Target, the Lon proteolytic domain-containing protein from Oscillibacter sp. KLE 1728: MSLDEPAADLAAVIALASSYLDRPVPADLVAIGEVGLTGELRSVSQLGQRVSEVRRLGFTQCLIPSRRTGELAAPAGLRLIPVRNIGEAIRAALRPSE

Starting nanobody, numbered sequentially: QVQLVESGGGLVQAGGSLRLSCTASGRTSSILAMAWFRQAPGKEREFLATVIWRSGGTYYMDSVKGRFTISRDKGKNTVYLQMDSLKPEDTAVYYCTAVVRGSRYTVYWGQGTQVTVSS

Predicted structure:
């Protein structure tokens, strides 16, 4: 599975934010999403297949764009975290544990 | 594995404009995003803007939105920062960065270019 497609956009922005904030991204978290021309988050093709691969690889949290993706069923053992925008994604990915 | 070279810095009067360039070389096919940061004397490093390499999508911090424009030319492996309506408080070293995909995401940094805005 390659993340050098549109689906890797959100993860790349989170990596920049992690470097800036000096806060590591949780090891069990993956972000999937396309960033559009004006900075908006977009869903990506084959989201169900990508989410299934995320779980197979052993991750337990997955950020996904919230635009009409509610019909996607989460695989057992994987928490899907819908986010509306880049700011929300950064806060969710880099939030200190409780 | 990726080298970044900034250019275009210099001295400019307040209200003026300046365009920074940053050219990536090396293993550039794995670049996912490029971004600009700056660090003013005595202050912490500040993220300014990023561009998604594949699509050209952009994201800006509020401090520069409307005054700075990030863009890229994939054919030249170059990211630009067009800075308009410059103020003395924009004086800083400006750094180019690139996010590169490998076994993990790695952020590479250029050496920086000085921008000085005089009143």

All structures and binding outcomes here were predicted by computation, not measured.

## Mutant 1: A33L

Binder Ala33, in CDR1, had no contacts to assign because the starting design could not be placed reliably on the target. Swapping in A33L gave a far stronger predicted binder. Leu33 nestled against target Ala12, Val13 and Leu16, probably covering a hydrophobic helix face that alanine was too short to fill. This mutant became the baseline, the best design so far and the parent for further mutation.

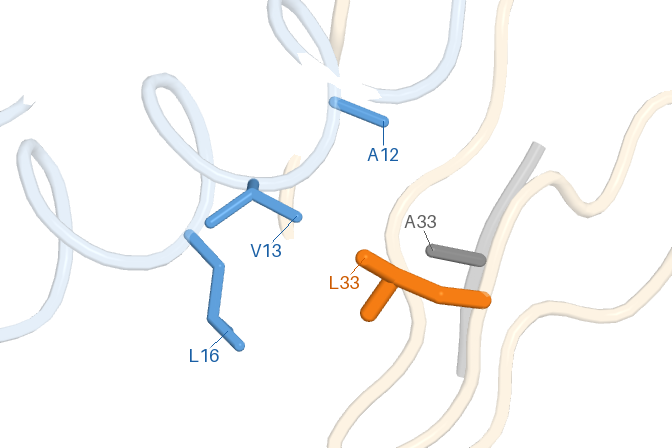
A33L is shown with the old side chain in gray, the new one in orange, and target Ala12, Val13 and Leu16 in blue. Only one of the repeated predictions is pictured each time, with dashes for its possible hydrogen bonds; the discussion ignores those that don't recur across predictions.

## Mutant 2: L32R+A35Y

In CDR1, Leu32 rested on target Ala12, and Ala35 grazed target Leu16. Our calculations indicated that L32R+A35Y strongly disfavored complex formation. No reliable binding mode remained. Either the charge or the bulky ring may have been a poor fit for the nonpolar helix face.

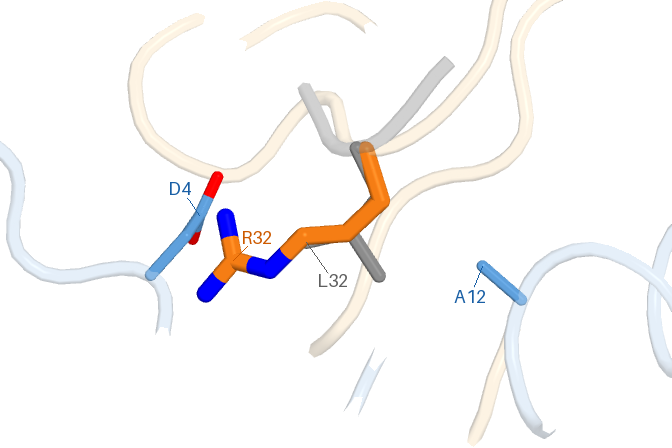
L32R is overlaid on the earlier design's pose, near target Asp4 and Ala12.

## Mutant 3: S55A+V99I

Ser55 in CDR2 brushed target Val35 and Leu37, while Val99 in CDR3 sat against target Ala12 and Leu16. We called S55A+V99I a loser for predicted binding. Ala55 kept the same light contacts, but Ile99 lost Ala12. Binder Val107 also came off target Leu16, and binder Trp109 lost its hydrogen bond to target Ser19. The larger isoleucine may have displaced CDR3, though it was not tested alone.

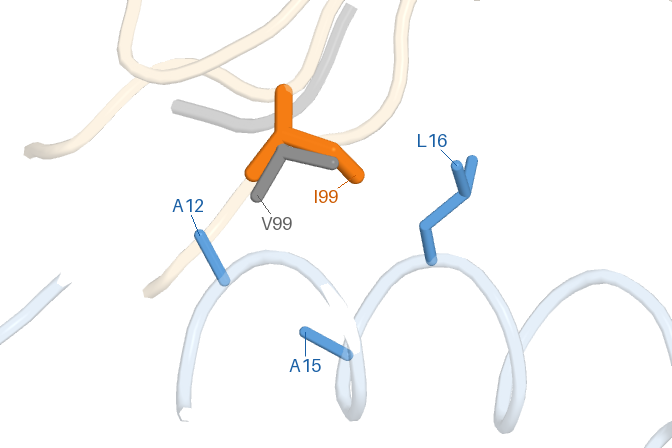
V99I is shown with target Ala12, Ala15 and Leu16.

## Mutant 4: G57E

Gly57 in CDR2 made glancing contact with target Gly36 and Leu37. The call for G57E was that predicted binding was sharply down. The complex could no longer be modelled with confidence, possibly because this close approach to the target left no room for a charged side chain.

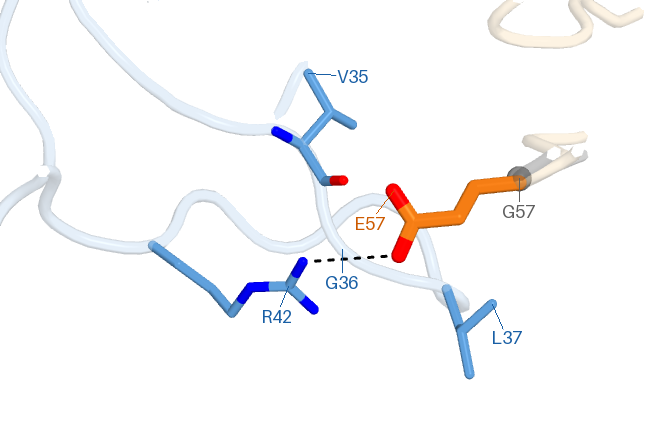
G57E is shown with target Val35, Gly36, Leu37 and Arg42.

## Mutant 5: I52F+Y59L

In CDR2, Ile52 lay against target Val35, and Tyr59 just reached target Gly39. With I52F+Y59L swapped in, the nanobody ended up a stronger predicted binder and became the baseline. Phe52 spanned target Asp9, Val13 and Val35, Leu59 met target Gly39 and Ile86, and binder Trp109 gained target Tyr20. The broader packing apparently outweighed the loss of binder Arg54's salt bridges to target Asp9 and Glu34, although neither mutation could be credited separately.

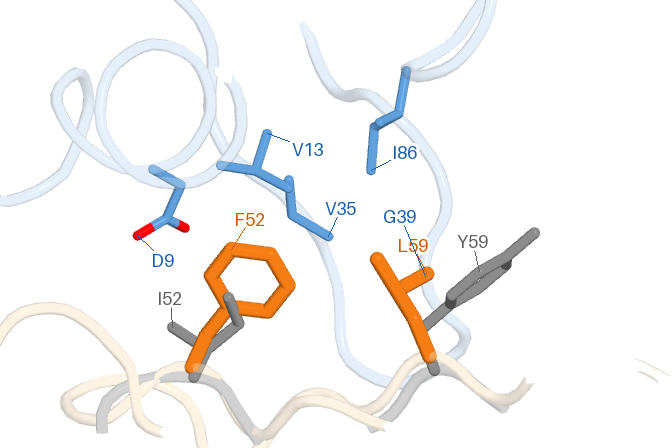
I52F+Y59L is shown with target Asp9, Val13, Val35, Gly39 and Ile86.

## Mutant 6: S29F

Ser29 in CDR1 had no consistent contact with the target. Our calculations indicated that S29F was roughly neutral toward complex formation, and it was not kept. Phe29 found no partner either, which suggested that the position lay outside the interface.

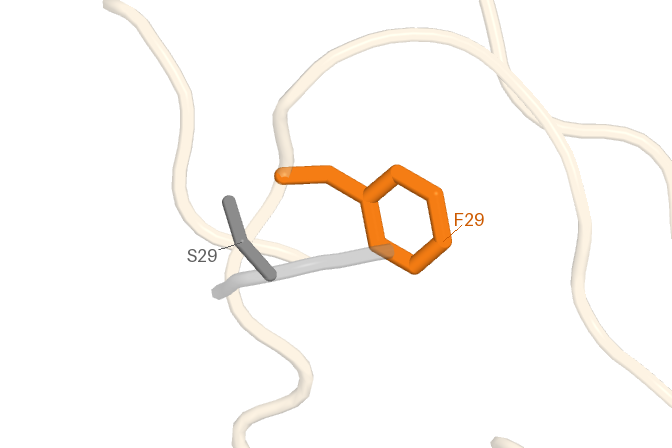
S29F is shown with no target residue near enough to draw.

## Mutant 7: R54S

Arg54 in CDR2 leaned on target Pro6. We judged R54S about neutral for predicted binding, so the baseline stayed. Ser54 skimmed target Glu5, and binder Arg101 gained a hydrogen bond to the backbone of target Leu3. With its salt bridges already gone, Arg54 probably had little left to contribute.

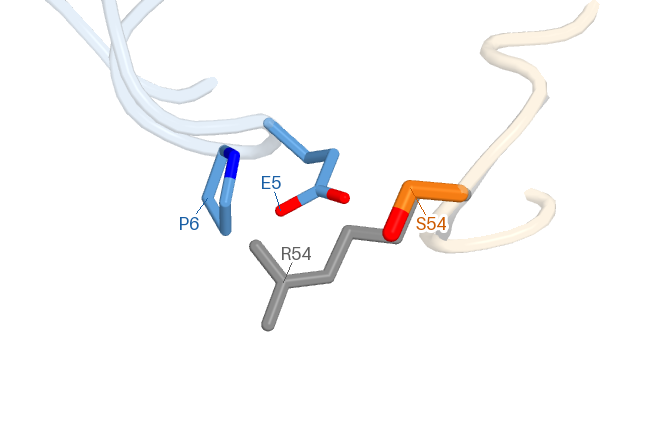
R54S is shown with target Glu5 and Pro6.

## Mutant 8: L33V+Y105R

Binder Leu33 covered target Ala12 and Val13, and Tyr105 in CDR3 lay over target Ala11 and Ala15. For L33V+Y105R, the call was a steep fall in predicted binding. Val33 no longer reached Val13, whereas Arg105 kept both alanine contacts. Binder Thr58 lost its backbone hydrogen bond to target Leu37, and binder Trp109 left target Tyr20. Valine's shorter reach was a plausible cause, as was the new charge on a nonpolar patch.

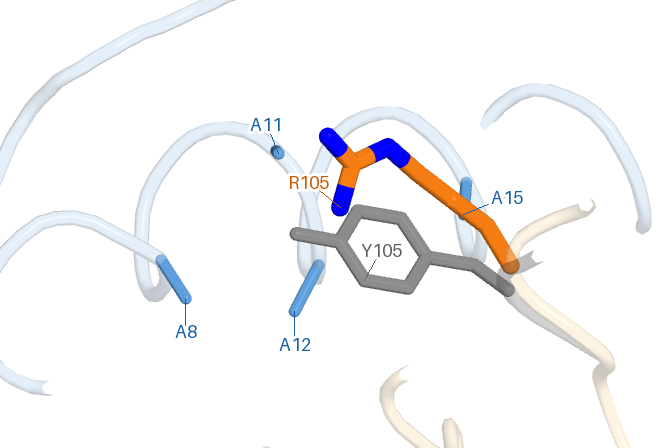
Y105R is shown with target Ala8, Ala11, Ala12 and Ala15.

## Mutant 9: T58S

Thr58 in CDR2 shared a backbone-to-backbone hydrogen bond with target Leu37. Swapping in T58S left predicted binding much like the baseline's, and the mutation was dropped. Ser58 lacked that bond and only brushed target Leu37, Thr38 and Gly39, so neither the bond nor threonine's methyl group seemed essential.

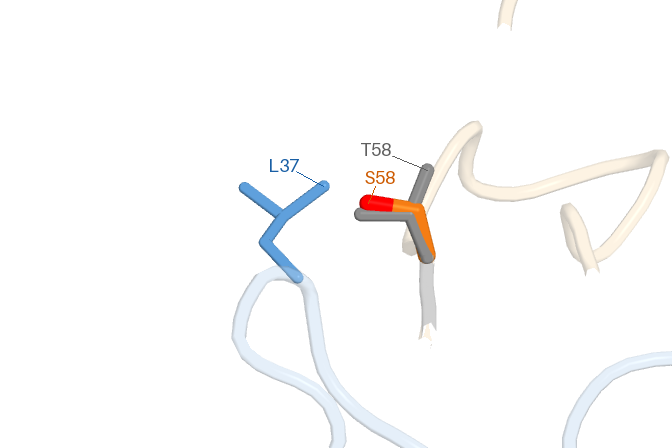
T58S is shown with target Leu37.

## Mutant 10: F52H+S55F

Binder Phe52 pressed against target Asp9, Val13 and Val35, while Ser55 lightly touched target Val35 and Leu37. Our calculations indicated that F52H+S55F heavily disfavored complex formation. The nanobody had no dependable placement. The more polar histidine may have suited the two valines poorly, or Phe55 may have crowded the neighboring surface.

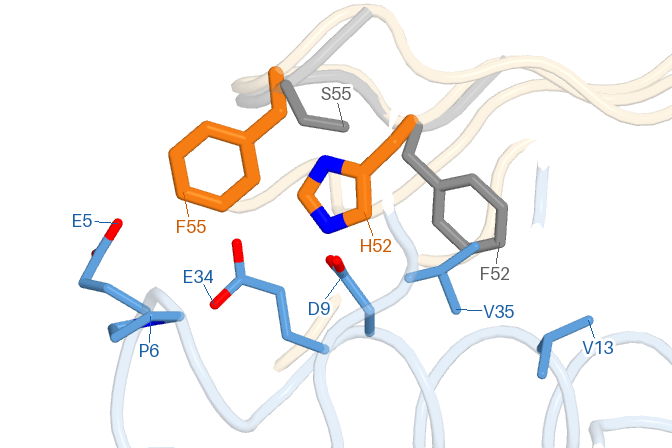
F52H+S55F is overlaid on the earlier design's pose, near target Glu5, Pro6, Asp9, Val13, Glu34 and Val35.

## Mutant 11: R54S+S55R

Binder Arg54 rested on target Pro6, and Ser55 grazed target Val35 and Leu37. We called R54S+S55R a winner for predicted binding, and it became the baseline. Arg55 formed salt bridges with target Asp9 and Glu34 and a hydrogen bond to the backbone of target Val35, while Ser54 met target Glu5. Binder Leu59 traded target Ile86 for Thr38, binder Thr97 gained target Leu16, and binder Thr58 lost its backbone bond. Since R54S alone had been neutral, the gain most likely came from S55R bringing a positive charge back to the acidic pair.

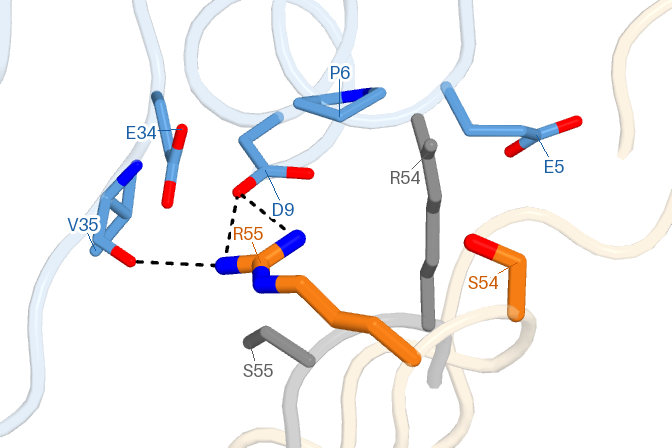
R54S+S55R is shown with target Glu5, Pro6, Asp9, Glu34 and Val35.

## Mutant 12: F52Y

Binder Phe52 sat against target Asp9, Val13 and Val35. The call for F52Y was that modelled binding was down. Tyr52 touched the same residues, so the contacts did not explain the drop. One possibility was the cost of burying a hydroxyl without a hydrogen-bond partner.

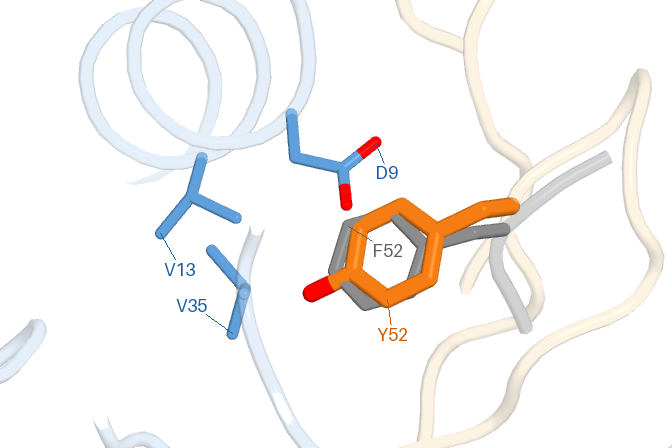
F52Y is shown with target Asp9, Val13 and Val35.

## Mutant 13: L33D+V107R

Binder Leu33 contacted target Ala12 and Val13, and Val107 in CDR3 fitted against target Ala15, Leu16 and Ser19. Swapping in L33D+V107R produced a far weaker predicted binder. No credible complex emerged. Both mutations put charges against a largely hydrophobic helix face, where shedding their water would probably be costly.

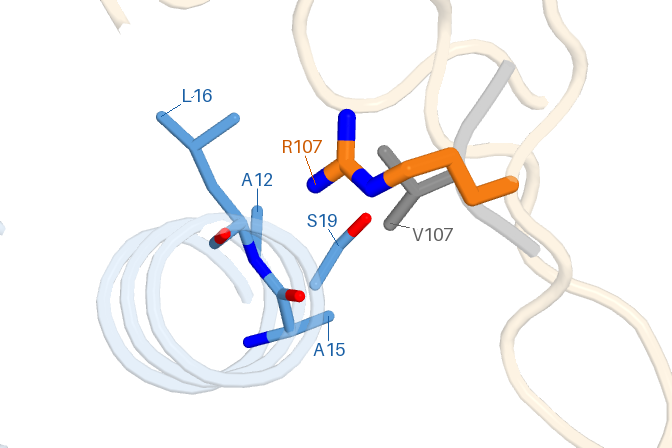
V107R is shown with target Ala12, Ala15, Leu16 and Ser19.

## Mutant 14: R55S+Y105R

Binder Arg55 engaged target Asp9, Glu34 and the Val35 backbone, while Tyr105 covered target Ala11, Ala12 and Ala15. Our calculations indicated that R55S+Y105R disfavored complex formation. Ser55 kept the hydrogen bond but not the salt bridges, and Arg105 made no lasting contact. Binder Leu59 shifted from target Thr38 to Gly39 and Ile86. Lost charge pairing and lost ring packing could each have contributed.

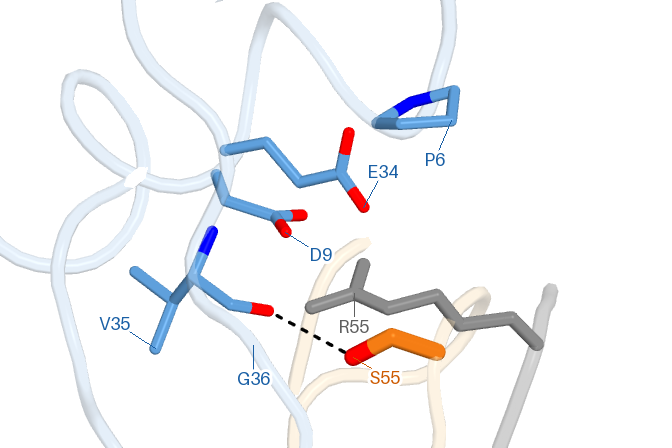
R55S is shown with target Pro6, Asp9, Glu34, Val35 and Gly36.

## Mutant 15: L32N+T58F

Binder Leu32 lay on target Ala12, and Thr58 only skimmed target Leu37. We rated L32N+T58F a loser for predicted binding. Both new residues kept those contacts, leaving the cause unclear. Polar asparagine may have matched Ala12 less well, while the phenylalanine ring found no extra packing.

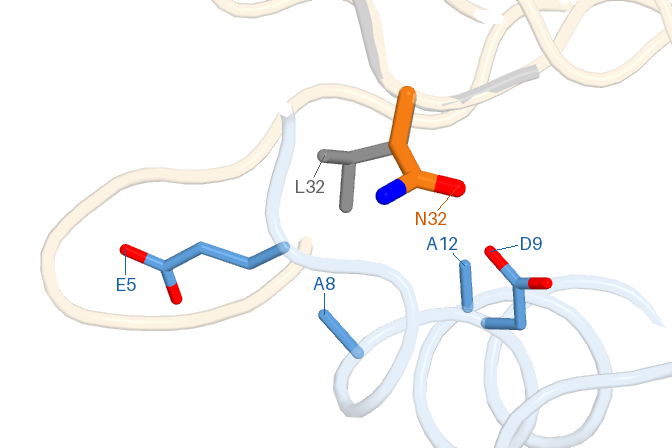
L32N is shown with target Glu5, Ala8, Asp9 and Ala12.

## Mutant 16: L33Y+Y105N

Binder Leu33 sat on target Ala12 and Val13, and Tyr105 on target Ala11, Ala12 and Ala15. The call for L33Y+Y105N was that computed binding was far lower. The nanobody could not be positioned reliably. Tyrosine may have been too large at position 33, and asparagine too small and polar to cover the alanines.

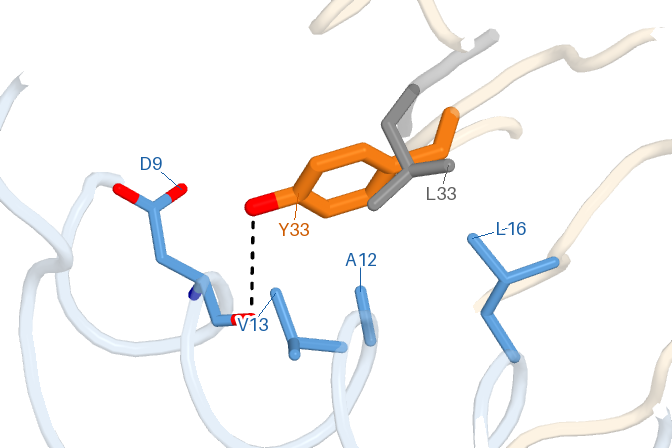
L33Y is shown with target Asp9, Ala12, Val13 and Leu16.

## Mutant 17: R55S+V99A

Binder Arg55 held target Asp9, Glu34 and the Val35 backbone, and Val99 abutted target Ala12 and Leu16. With R55S+V99A swapped in, the nanobody ended up a weaker predicted binder. Ser55 merely brushed target Val35 and Leu37, and Ala99 scarcely reached target Ala12. Binder Thr97 lost target Leu16, and binder Leu59 shifted as in mutant 14. The drop probably reflected the missing salt bridges, thinner helix packing, or both.

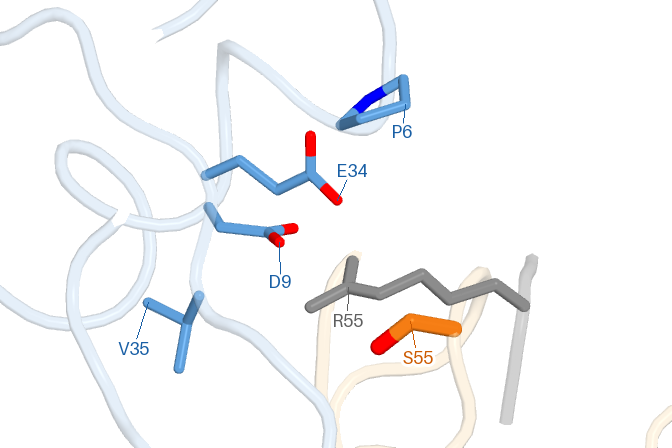
R55S is shown with target Pro6, Asp9, Glu34 and Val35.

## Mutant 18: L33A+R55S

Binder Leu33 covered target Ala12 and Val13, while Arg55 paired with target Asp9 and Glu34 and the Val35 backbone. Our calculations indicated that L33A+R55S strongly disfavored complex formation. Ala33 and Ser55 made only faint contact with target Ala12 and Asp9, respectively. Binder Leu32 lost target Ala12, binder Ala35 replaced Phe37 against target Leu16, and binder Leu59 shifted again. The fall exceeded those of the other R55S mutants, which suggested that Leu33 helped seat its neighbors on the helix.

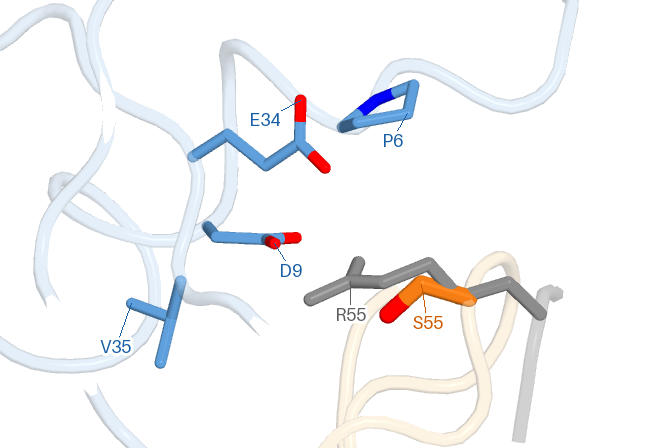
R55S is shown beside target Pro6, Asp9, Glu34 and Val35.

## Final design

Mutant 11, carrying A33L+I52F+R54S+S55R+Y59L, was the best overall. It was predicted to bind far better than the start, with moderate confidence in the modelled interface.

Final sequence: QVQLVESGGGLVQAGGSLRLSCTASGRTSSILLMAWFRQAPGKEREFLATVFWSRGGTLYMDSVKGRFTISRDKGKNTVYLQMDSLKPEDTAVYYCTAVVRGSRYTVYWGQGTQVTVSS

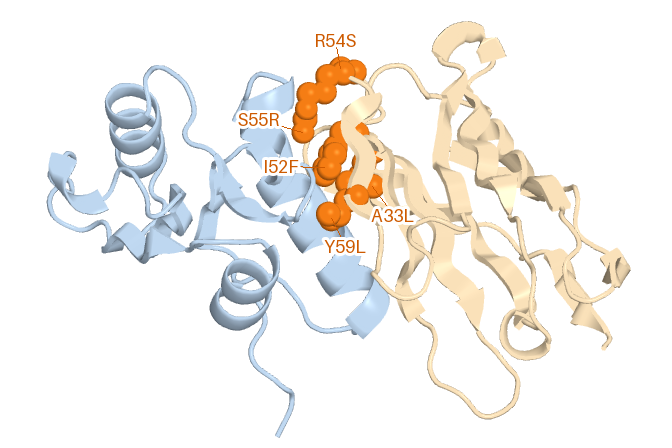
The whole final complex is shown with the target in pale blue, the binder in pale orange, and side chains that differ from the start as orange spheres.

## What the predictions favored

The predictions favored close-fitting hydrophobic cover for the target helix around Ala12, Val13, Ala15 and Leu16. On the binder, this meant leucine at 33 and phenylalanine at 52, supported by Leu32, Thr97, Val99, Tyr105 and Val107. Framework residues Phe37, Arg45 and Trp109, which were never varied, extended the interface to target Ser19 and Tyr20. Beside the helix, the models preferred arginine at binder position 55 to pair with target Asp9 and Glu34, with binder Gly57 left in place and Leu59 against the target loop.

The changes to avoid, on these predictions, were alanine at binder position 33, tyrosine at 52 and glutamate at 57. Paired mutations also argued, less directly, against charged or small polar residues facing the hydrophobic patch, and against resizing binder Leu33 or Val99. Binder positions 29, 54 and 58 tolerated the single mutations tried, with little change in predicted binding.